# Substitutions in a nanobody against a plasmid maintenance system killer protein

The target was a bacterial plasmid maintenance system killer protein.

Target sequence: MEIEFADPDYDRLETDAGFTAGFSAPVVKAYRKRLQYIRAATDERDFYALKSLHFEKLKGDRDGEHSMRLNDQWRLILRLKKRSGGKLVVVVSIEDYH

Starting nanobody, numbered sequentially: QVQLVESGGGMVQPGGSLRLSCAASGFTLSDYRNSWVRRAPGKGPEWVSTIYRNPNYISYADSVKGRFTISRDNAKNTLYLQMNSLKPEDTALYYCTARERFGGRIGGGPYKYWGQGTQVTVSS

The two are predicted to dock like this:
């Protein structure tokens, strides 16, 4: 799936080896690996099918956002955006599950 | 001192329009994700709209799509909500909010900064 960034510093977090946004090296590595997985996916059904991702739609004042596991603490927050030829993923943030 | 101050609420008839403003001081709005959230009488908070660091990325709740427009003026450090075709269901206290770009909490309090709110009342 294609990826877009609602915040260009999350693009930088993928591509700039010196930029960590204050996250630990394991979190940044997990983030980059997860983006590679998203790029390789056909559509969001692949995310639901992989139980270890804990892919879920958020509710309440987070309505319209989805959560995908990076590790026990951190979640990747994203939106699914429709466009011609299918859906794409918009990366929103990395947030603490707890 | 950090502040978010909402204004522009009031009473309008169904079909009317209002423009809400939110002036931020003590911090830069564009360093955060900025949202409008509303609370109707007897209900929990309802997300309305979000504008991101890249202002070309904007999201709306289904209930307001096509009627409401969020915008941010970075030079004035001010967030706006243009509300058109107002309905009685839009009656609520409207809050301006800011949320961290990095490492915020999913399950914690919904936003790092909140305003005091501005009342919107839609009735005939």
């Amino acid at each position: 799936m294609e990826i877009e960034f609602a915040d260009p510093d999350y693009d930088r977090l993928e591509t700039d080896a010196g930029f960590t946004a204050g996250f630990s090296a394991p979190v940044v590595k997990a983030y980059r690996k997860r983006l590679q997985y998203i790029r390789a996916a056909t559509d969001e059904r692949d995310f639901y099918a992989l139980k270890s991702l804990h892919f879920e739609k958020l509710k309440g004042d987070r309505d319209g956002e989805h959560s995908m596991r990076l590790n026990d603490q951190w979640r990747l927050i994203l939106r699914l955006k429709k466009r011609s030829g299918g859906k794409l993923v918009v990366v929103v943030s990395i947030e603490d599950y707890h | 001192q950090v502040q978010l101050v909402e204004s522009g609420g009031g009473m309008v008839q169904p079909g009317g329009s209002l423009r809400l403003s939110c002036a931020a001081s003590g911090f830069t709005l564009s360093d955060y994700r900025n949202s409008w959230v509303r609370r109707a009488p007897g209900k929990g908070p309802e997300w309305v709209s979000t504008i991101y660091r890249n202002p070309n990325y904007i999201s709306y709740a289904d209930s307001v799509k096509g009627r409401f427009t969020i915008s941010r003026d970075n030079a004035k450090n001010t967030l706006y909500l243009q509300m058109n075709s107002l309905k009685p269901e839009d009656t609520a206290l409207y809050y301006c909010t800011a949320r961290e770009r990095f490492g915020g909490r999913i399950g914690g309090g919904p936003y790092k900064y909140w305003g005091q709110g501005t009342q919107v009342t839609v009735s005939s």

All structures and binding outcomes here were computed, not measured.

## Trial 1

With G109->F in the nanobody's CDR3, predicted binding was stronger. Glycine had made no stable contact, and phenylalanine only grazed target D61, too little to explain the gain. This variant became the best design so far.

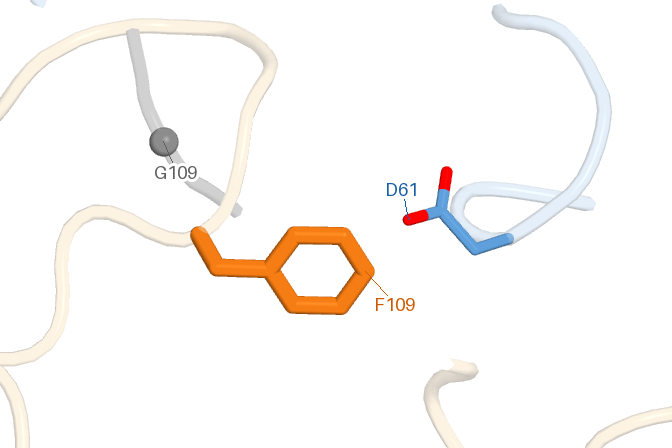
G109->F beside target D61, with the old side chain gray, the new one orange and target residues blue. In every panel, a dashed line is a polar contact in that particular model; the description keeps to bonds found in a majority of the models.

## Trial 2

Together, I106->L, G108->D and P110->D in CDR3 improved predicted binding. Leucine kept isoleucine's packing against target R75, I77 and Y97 and its backbone hydrogen bond to D96, but stopped packing against E95 and D96. Both new aspartates lay near target D61, an unpromising match of like charges. Elsewhere, binder R33 and R53 gained salt bridges to target E65 and D7, respectively. No single substitution could be credited, and all three were carried forward.

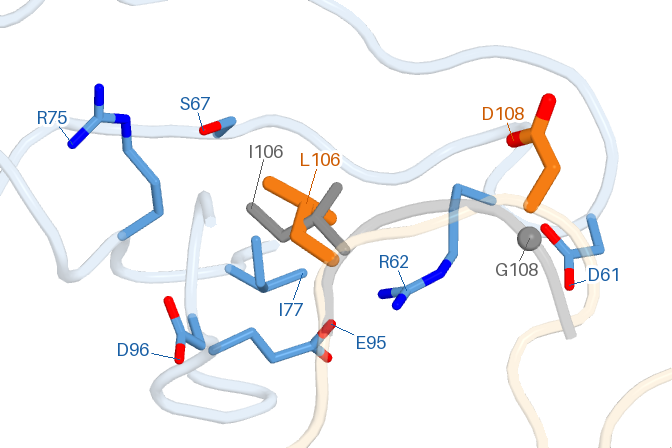
I106->L and G108->D with target D61, R75, I77 and D96.

## Trial 3

Predicted binding was much weaker after F109->R in CDR3. Phenylalanine by now rested against target D61 and hydrogen-bonded to it through the backbone, whereas arginine kept only the packing. Despite the opposite charges, no salt bridge formed, suggesting that the ring suited this spot better than a positive charge. F109 stayed.

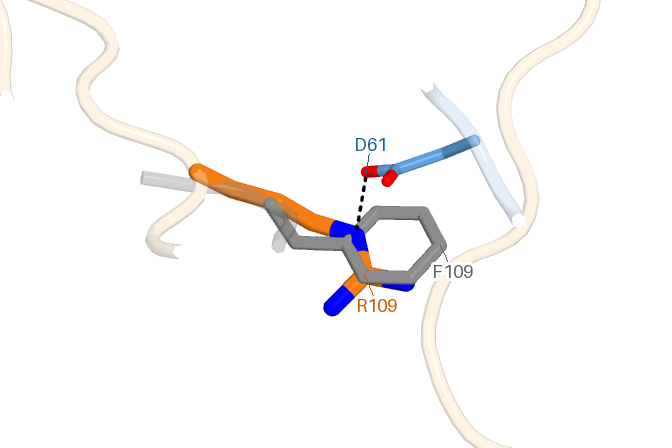
F109->R next to target D61.

## Trial 4

A variant combining Y52->W and R53->W in CDR2 with Y111->R in CDR3 ranked far lower and was dropped. W52 still contacted target A6 and V92 but lacked tyrosine's hydrogen bond to E65. W53 traded salt bridges with target D7 and D9 for a hydrogen bond to D7, and R111 lost tyrosine's hydrogen bond and packing with target D61. Any of these losses could have mattered.

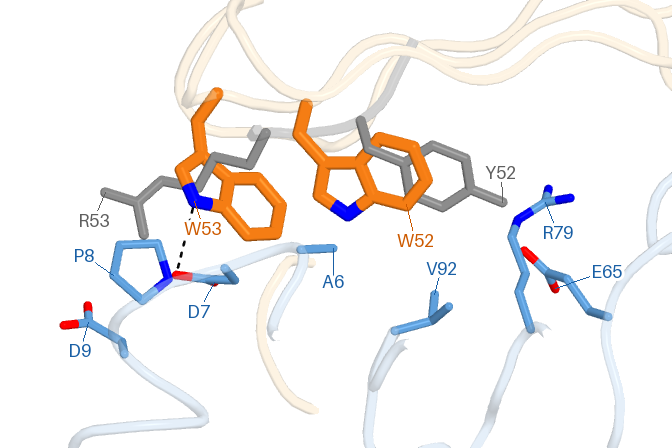
Y52->W and R53->W among target A6, D7, D9, E65 and V92.

## Trial 5

The CDR3 pair F102->M and F109->K was predicted to be very harmful. Methionine retained phenylalanine's contacts with target D9, Y10 and A21 but missed F23, while lysine scarcely reached target D61. With two aromatic rings removed at once, this trial could not separate their costs. Neither substitution was kept.

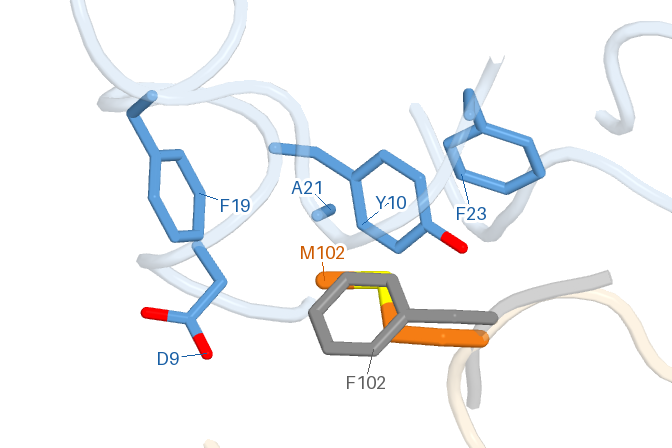
F102->M with target D9, Y10, A21 and F23.

## Trial 6

N54->E in CDR2 left predicted binding essentially unchanged. Glutamate preserved the packing and backbone hydrogen bond with target A6 and added contact with P8. A bond between backbones needs no particular side chain, which may explain the tolerance. The best design so far kept N54.

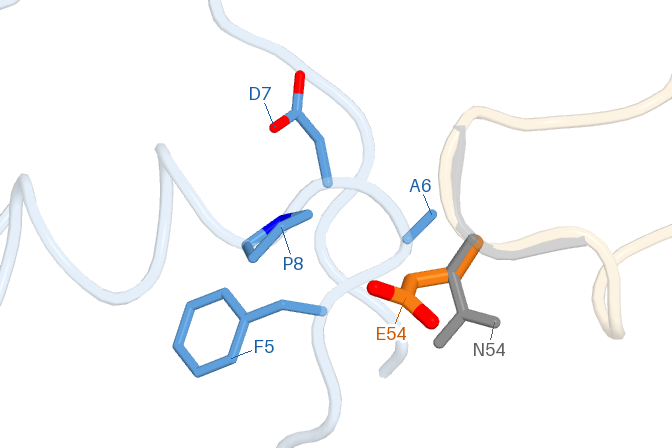
N54->E alongside target A6 and P8.

## Trial 7

The CDR3 reversion F109->G sharply reduced predicted binding and was discarded. Glycine still made the backbone hydrogen bond to target D61 but no longer packed against it. This pointed to the ring itself as the valuable feature.

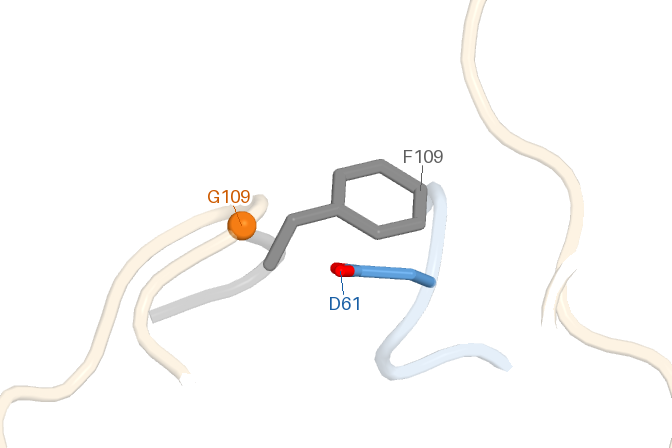
F109->G near target D61.

## Trial 8

N34->M in CDR1 and G104->P in CDR3 were jointly predicted to be helpful. Neither residue at position 34 made lasting contact with the target. Proline preserved glycine's backbone hydrogen bond to target D96 and added packing against E95. Its ring may also have steadied the loop, though the two substitutions were not tested separately. Both entered the best design so far.

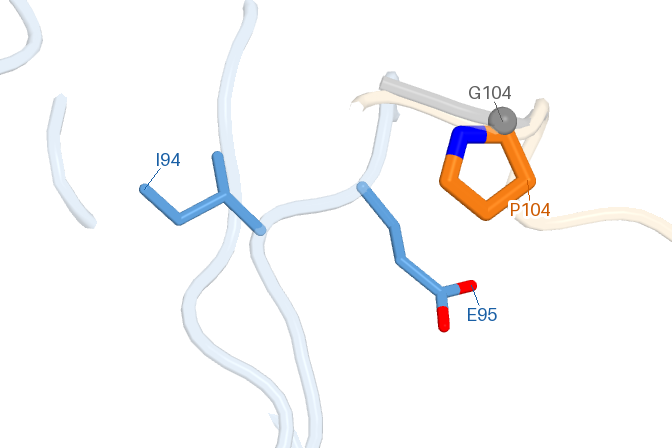
G104->P beside target I94 and E95.

## Trial 9

In CDR2, R53->K was predicted to be harmless, with no clear gain. Like arginine, lysine formed salt bridges with target D7 and D9 and lay against D7 and P8. Either long, positive side chain apparently suited this acidic patch. R53 was retained.

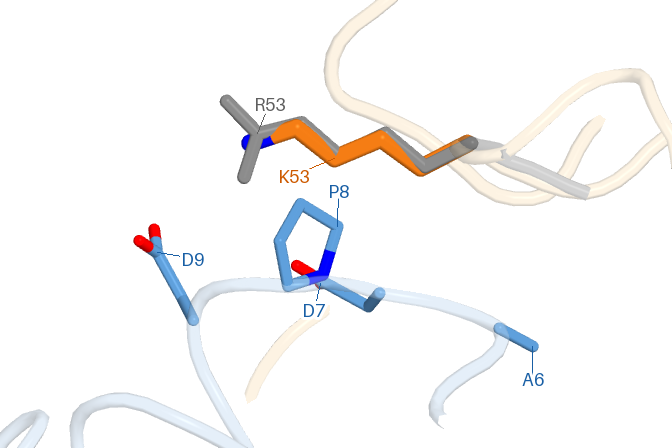
R53->K with target D7, P8 and D9.

## Trial 10

Making R101->K and L106->Y in CDR3 gave much weaker predicted binding, so both were rejected. Lysine kept the salt bridge to target D9 but lost the one to D7. Tyrosine contacted target H98, giving up leucine's packing against R75, I77, E95 and Y97 and its backbone bond to D96. It may have been too bulky for that site, although either substitution could have contributed.

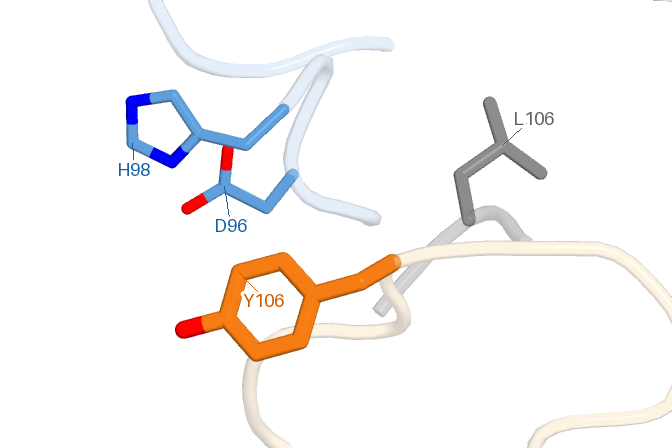
L106->Y near target D96 and H98, with the old binder laid onto the new pose.

## Trial 11

Y52->R in CDR2, with F102->L and Y111->R in CDR3, ranked far lower. The original aromatic residues had all packed against the target, and the tyrosines had hydrogen-bonded to its E65 and D61. The variant could not be placed reliably, leaving its contacts unknown, and it was set aside.

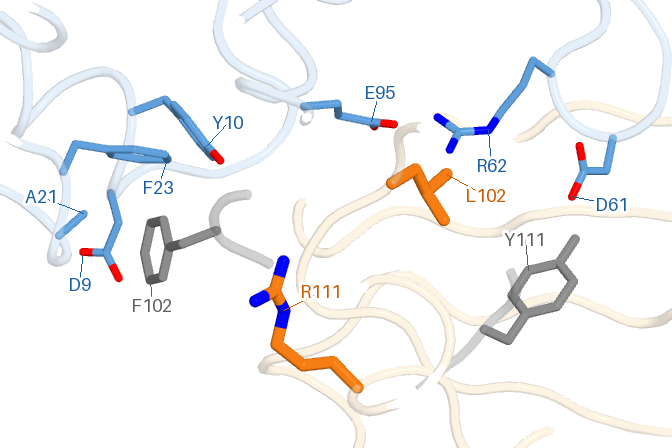
F102->L and Y111->R near target Y10, F23 and D61, with the variant laid onto the earlier design's pose.

## Trial 12

The CDR3 substitutions R101->W, F102->K and P104->K were expected to hurt badly. Tryptophan lay against target D7 and D9 but could not replace arginine's salt bridges. K102 exchanged phenylalanine's broad packing for a hydrogen bond to the backbone of target A21. K104 only brushed target E95 and D96, losing the backbone bond. Each loss was a plausible cause, and none of the substitutions was adopted.

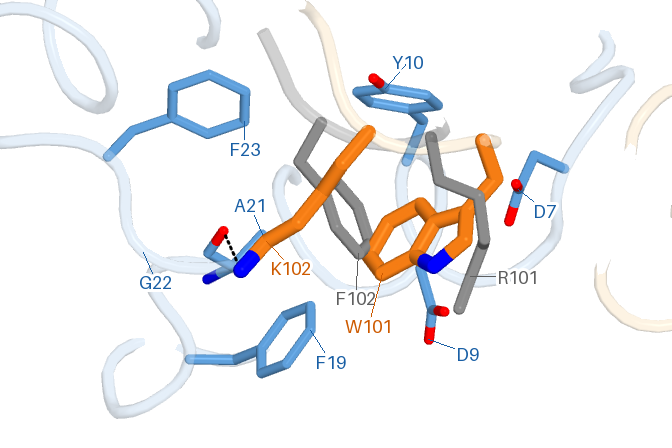
R101->W and F102->K among target D7, D9, Y10, A21 and F23.

## Trial 13

Predicted binding was reduced by R99->H in CDR3. Arginine had formed a salt bridge with target D61 and packed against target R62 despite their like charges. Histidine, shorter and mostly neutral, held no stable contact, so reach and charge probably both counted. R99 remained.

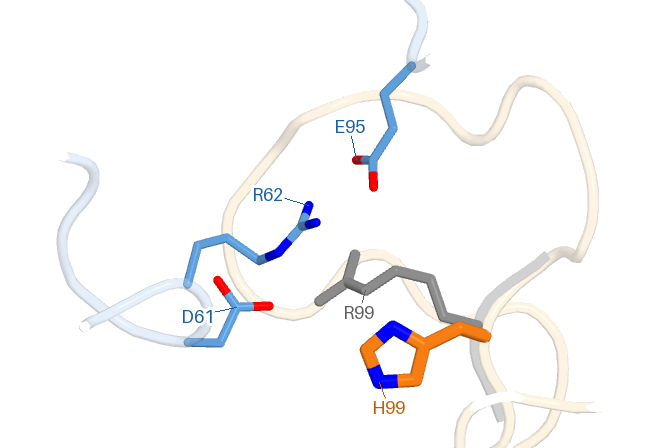
R99->H with target D61, R62 and E95.

## Trial 14

F109->I in CDR3 ranked far below the best design so far and was dropped. Isoleucine only skimmed target D61 and lost the backbone hydrogen bond, while binder R99 and R105 lost contacts with target R62. Hydrophobicity alone seemed insufficient to replace the flat ring.

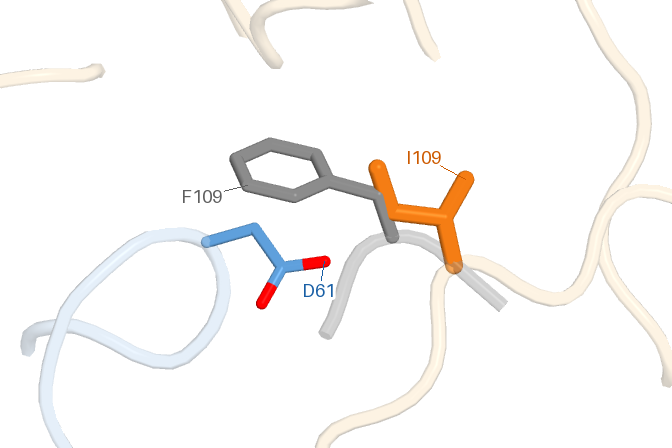
F109->I beside target D61.

## Trial 15

On its own, Y52->R in CDR2 was predicted to be very harmful. Tyrosine had packed against target A6, R79 and V92 and hydrogen-bonded to E65. No reliable pose emerged for the variant, so contacts could not explain the result, but this partly nonpolar site may prefer a hydroxyl-bearing ring. Y52 was kept.

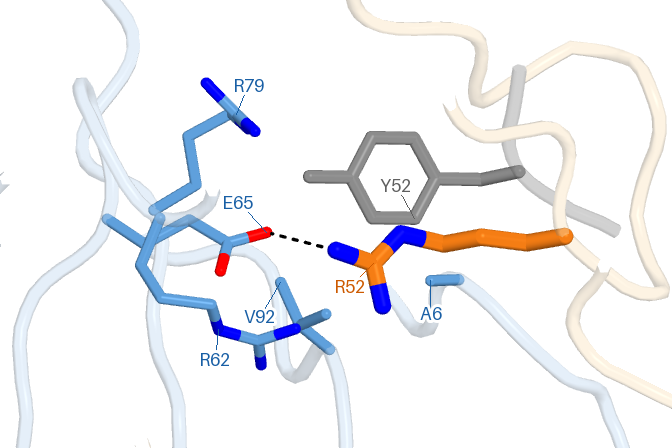
Y52->R with target A6, E65, R79 and V92.

## Trial 16

F102->M alone, in CDR3, greatly reduced predicted binding and was rejected. As in trial 5, contact with target F23 disappeared. Binder R101 and G103 also lost backbone hydrogen bonds to target Y10 and I94, suggesting that the ring both covered an aromatic patch and positioned its neighbors.

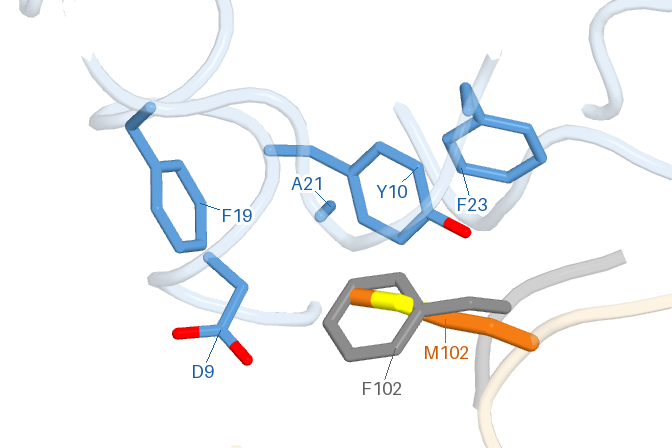
F102->M near target Y10, F19, A21 and F23.

## Trial 17

Predicted binding was far weaker with the CDR3 reversions P104->G, L106->I and F109->G. All three positions kept their backbone hydrogen bonds, and isoleucine retained leucine's packing partners, but the glycines lost packing against target E95 and D61. Given trial 7, F109->G alone could have accounted for the drop. None was carried forward.

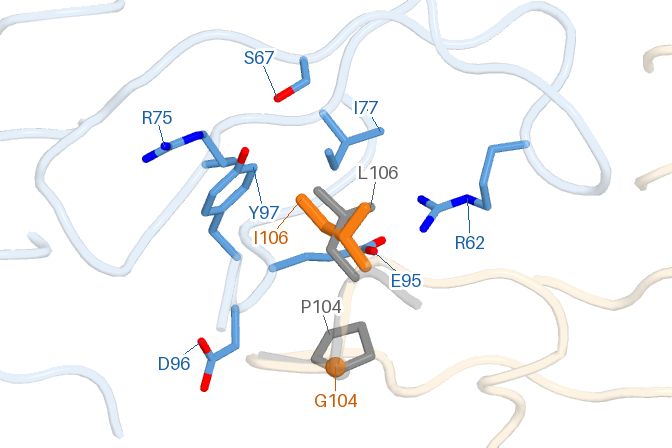
P104->G and L106->I with target R75, I77, E95, D96 and Y97.

## Trial 18

Pairing P104->Y with Y111->K in CDR3 was expected to hurt greatly. Y104 reproduced proline's contacts with target E95 and D96, whereas K111 lost the hydrogen bond and packing with target D61. That made position 111 the likelier cause, though losing proline's rigidity could also have mattered. Both were discarded.

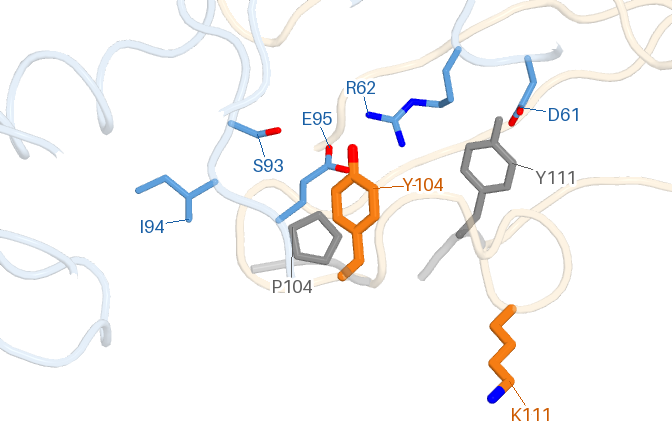
P104->Y and Y111->K with target D61, R62 and E95.

## The final design and what the target favors

The best design overall came from trial 8 and had much stronger predicted binding than the start. It carried N34->M, G104->P, I106->L, G108->D, G109->F and P110->D.

Final sequence: QVQLVESGGGMVQPGGSLRLSCAASGFTLSDYRMSWVRRAPGKGPEWVSTIYRNPNYISYADSVKGRFTISRDNAKNTLYLQMNSLKPEDTALYYCTARERFGPRLGDFDYKYWGQGTQVTVSS

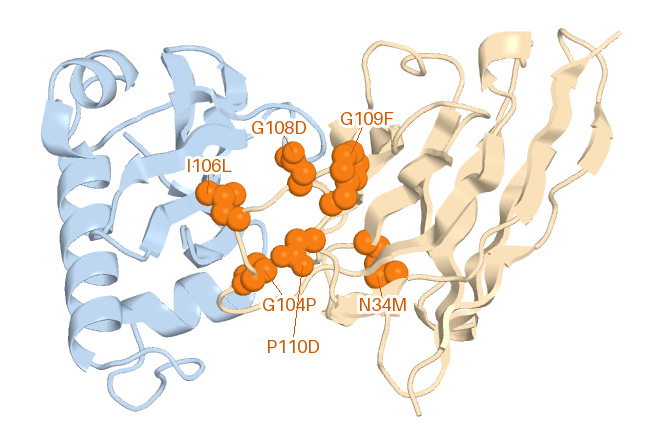
The final complex, with the target pale blue, the binder pale orange and side chains that differ from the start as orange spheres.

The predictions most clearly favored three aromatic binder residues: F109 against target D61, F102 against target Y10 and F23, and Y52 against target A6 and V92 with a hydrogen bond to E65. They also favored binder R99 reaching target D61, and accepted arginine or lysine at position 53, facing target D7 and D9. Position 54, bonded through its backbone, tolerated glutamate.

Combined substitutions gave less certain support to binder R101 at the acidic patch, Y111 at target D61, and proline at 104 with an aliphatic residue at 106, both backbone-bonded to target D96.

The predictions argued against replacing the key rings with charged or aliphatic side chains or glycine, and possibly against extra bulk at 106. Even beside an acidic target residue, they favored keeping a well-packed ring over adding a positive charge.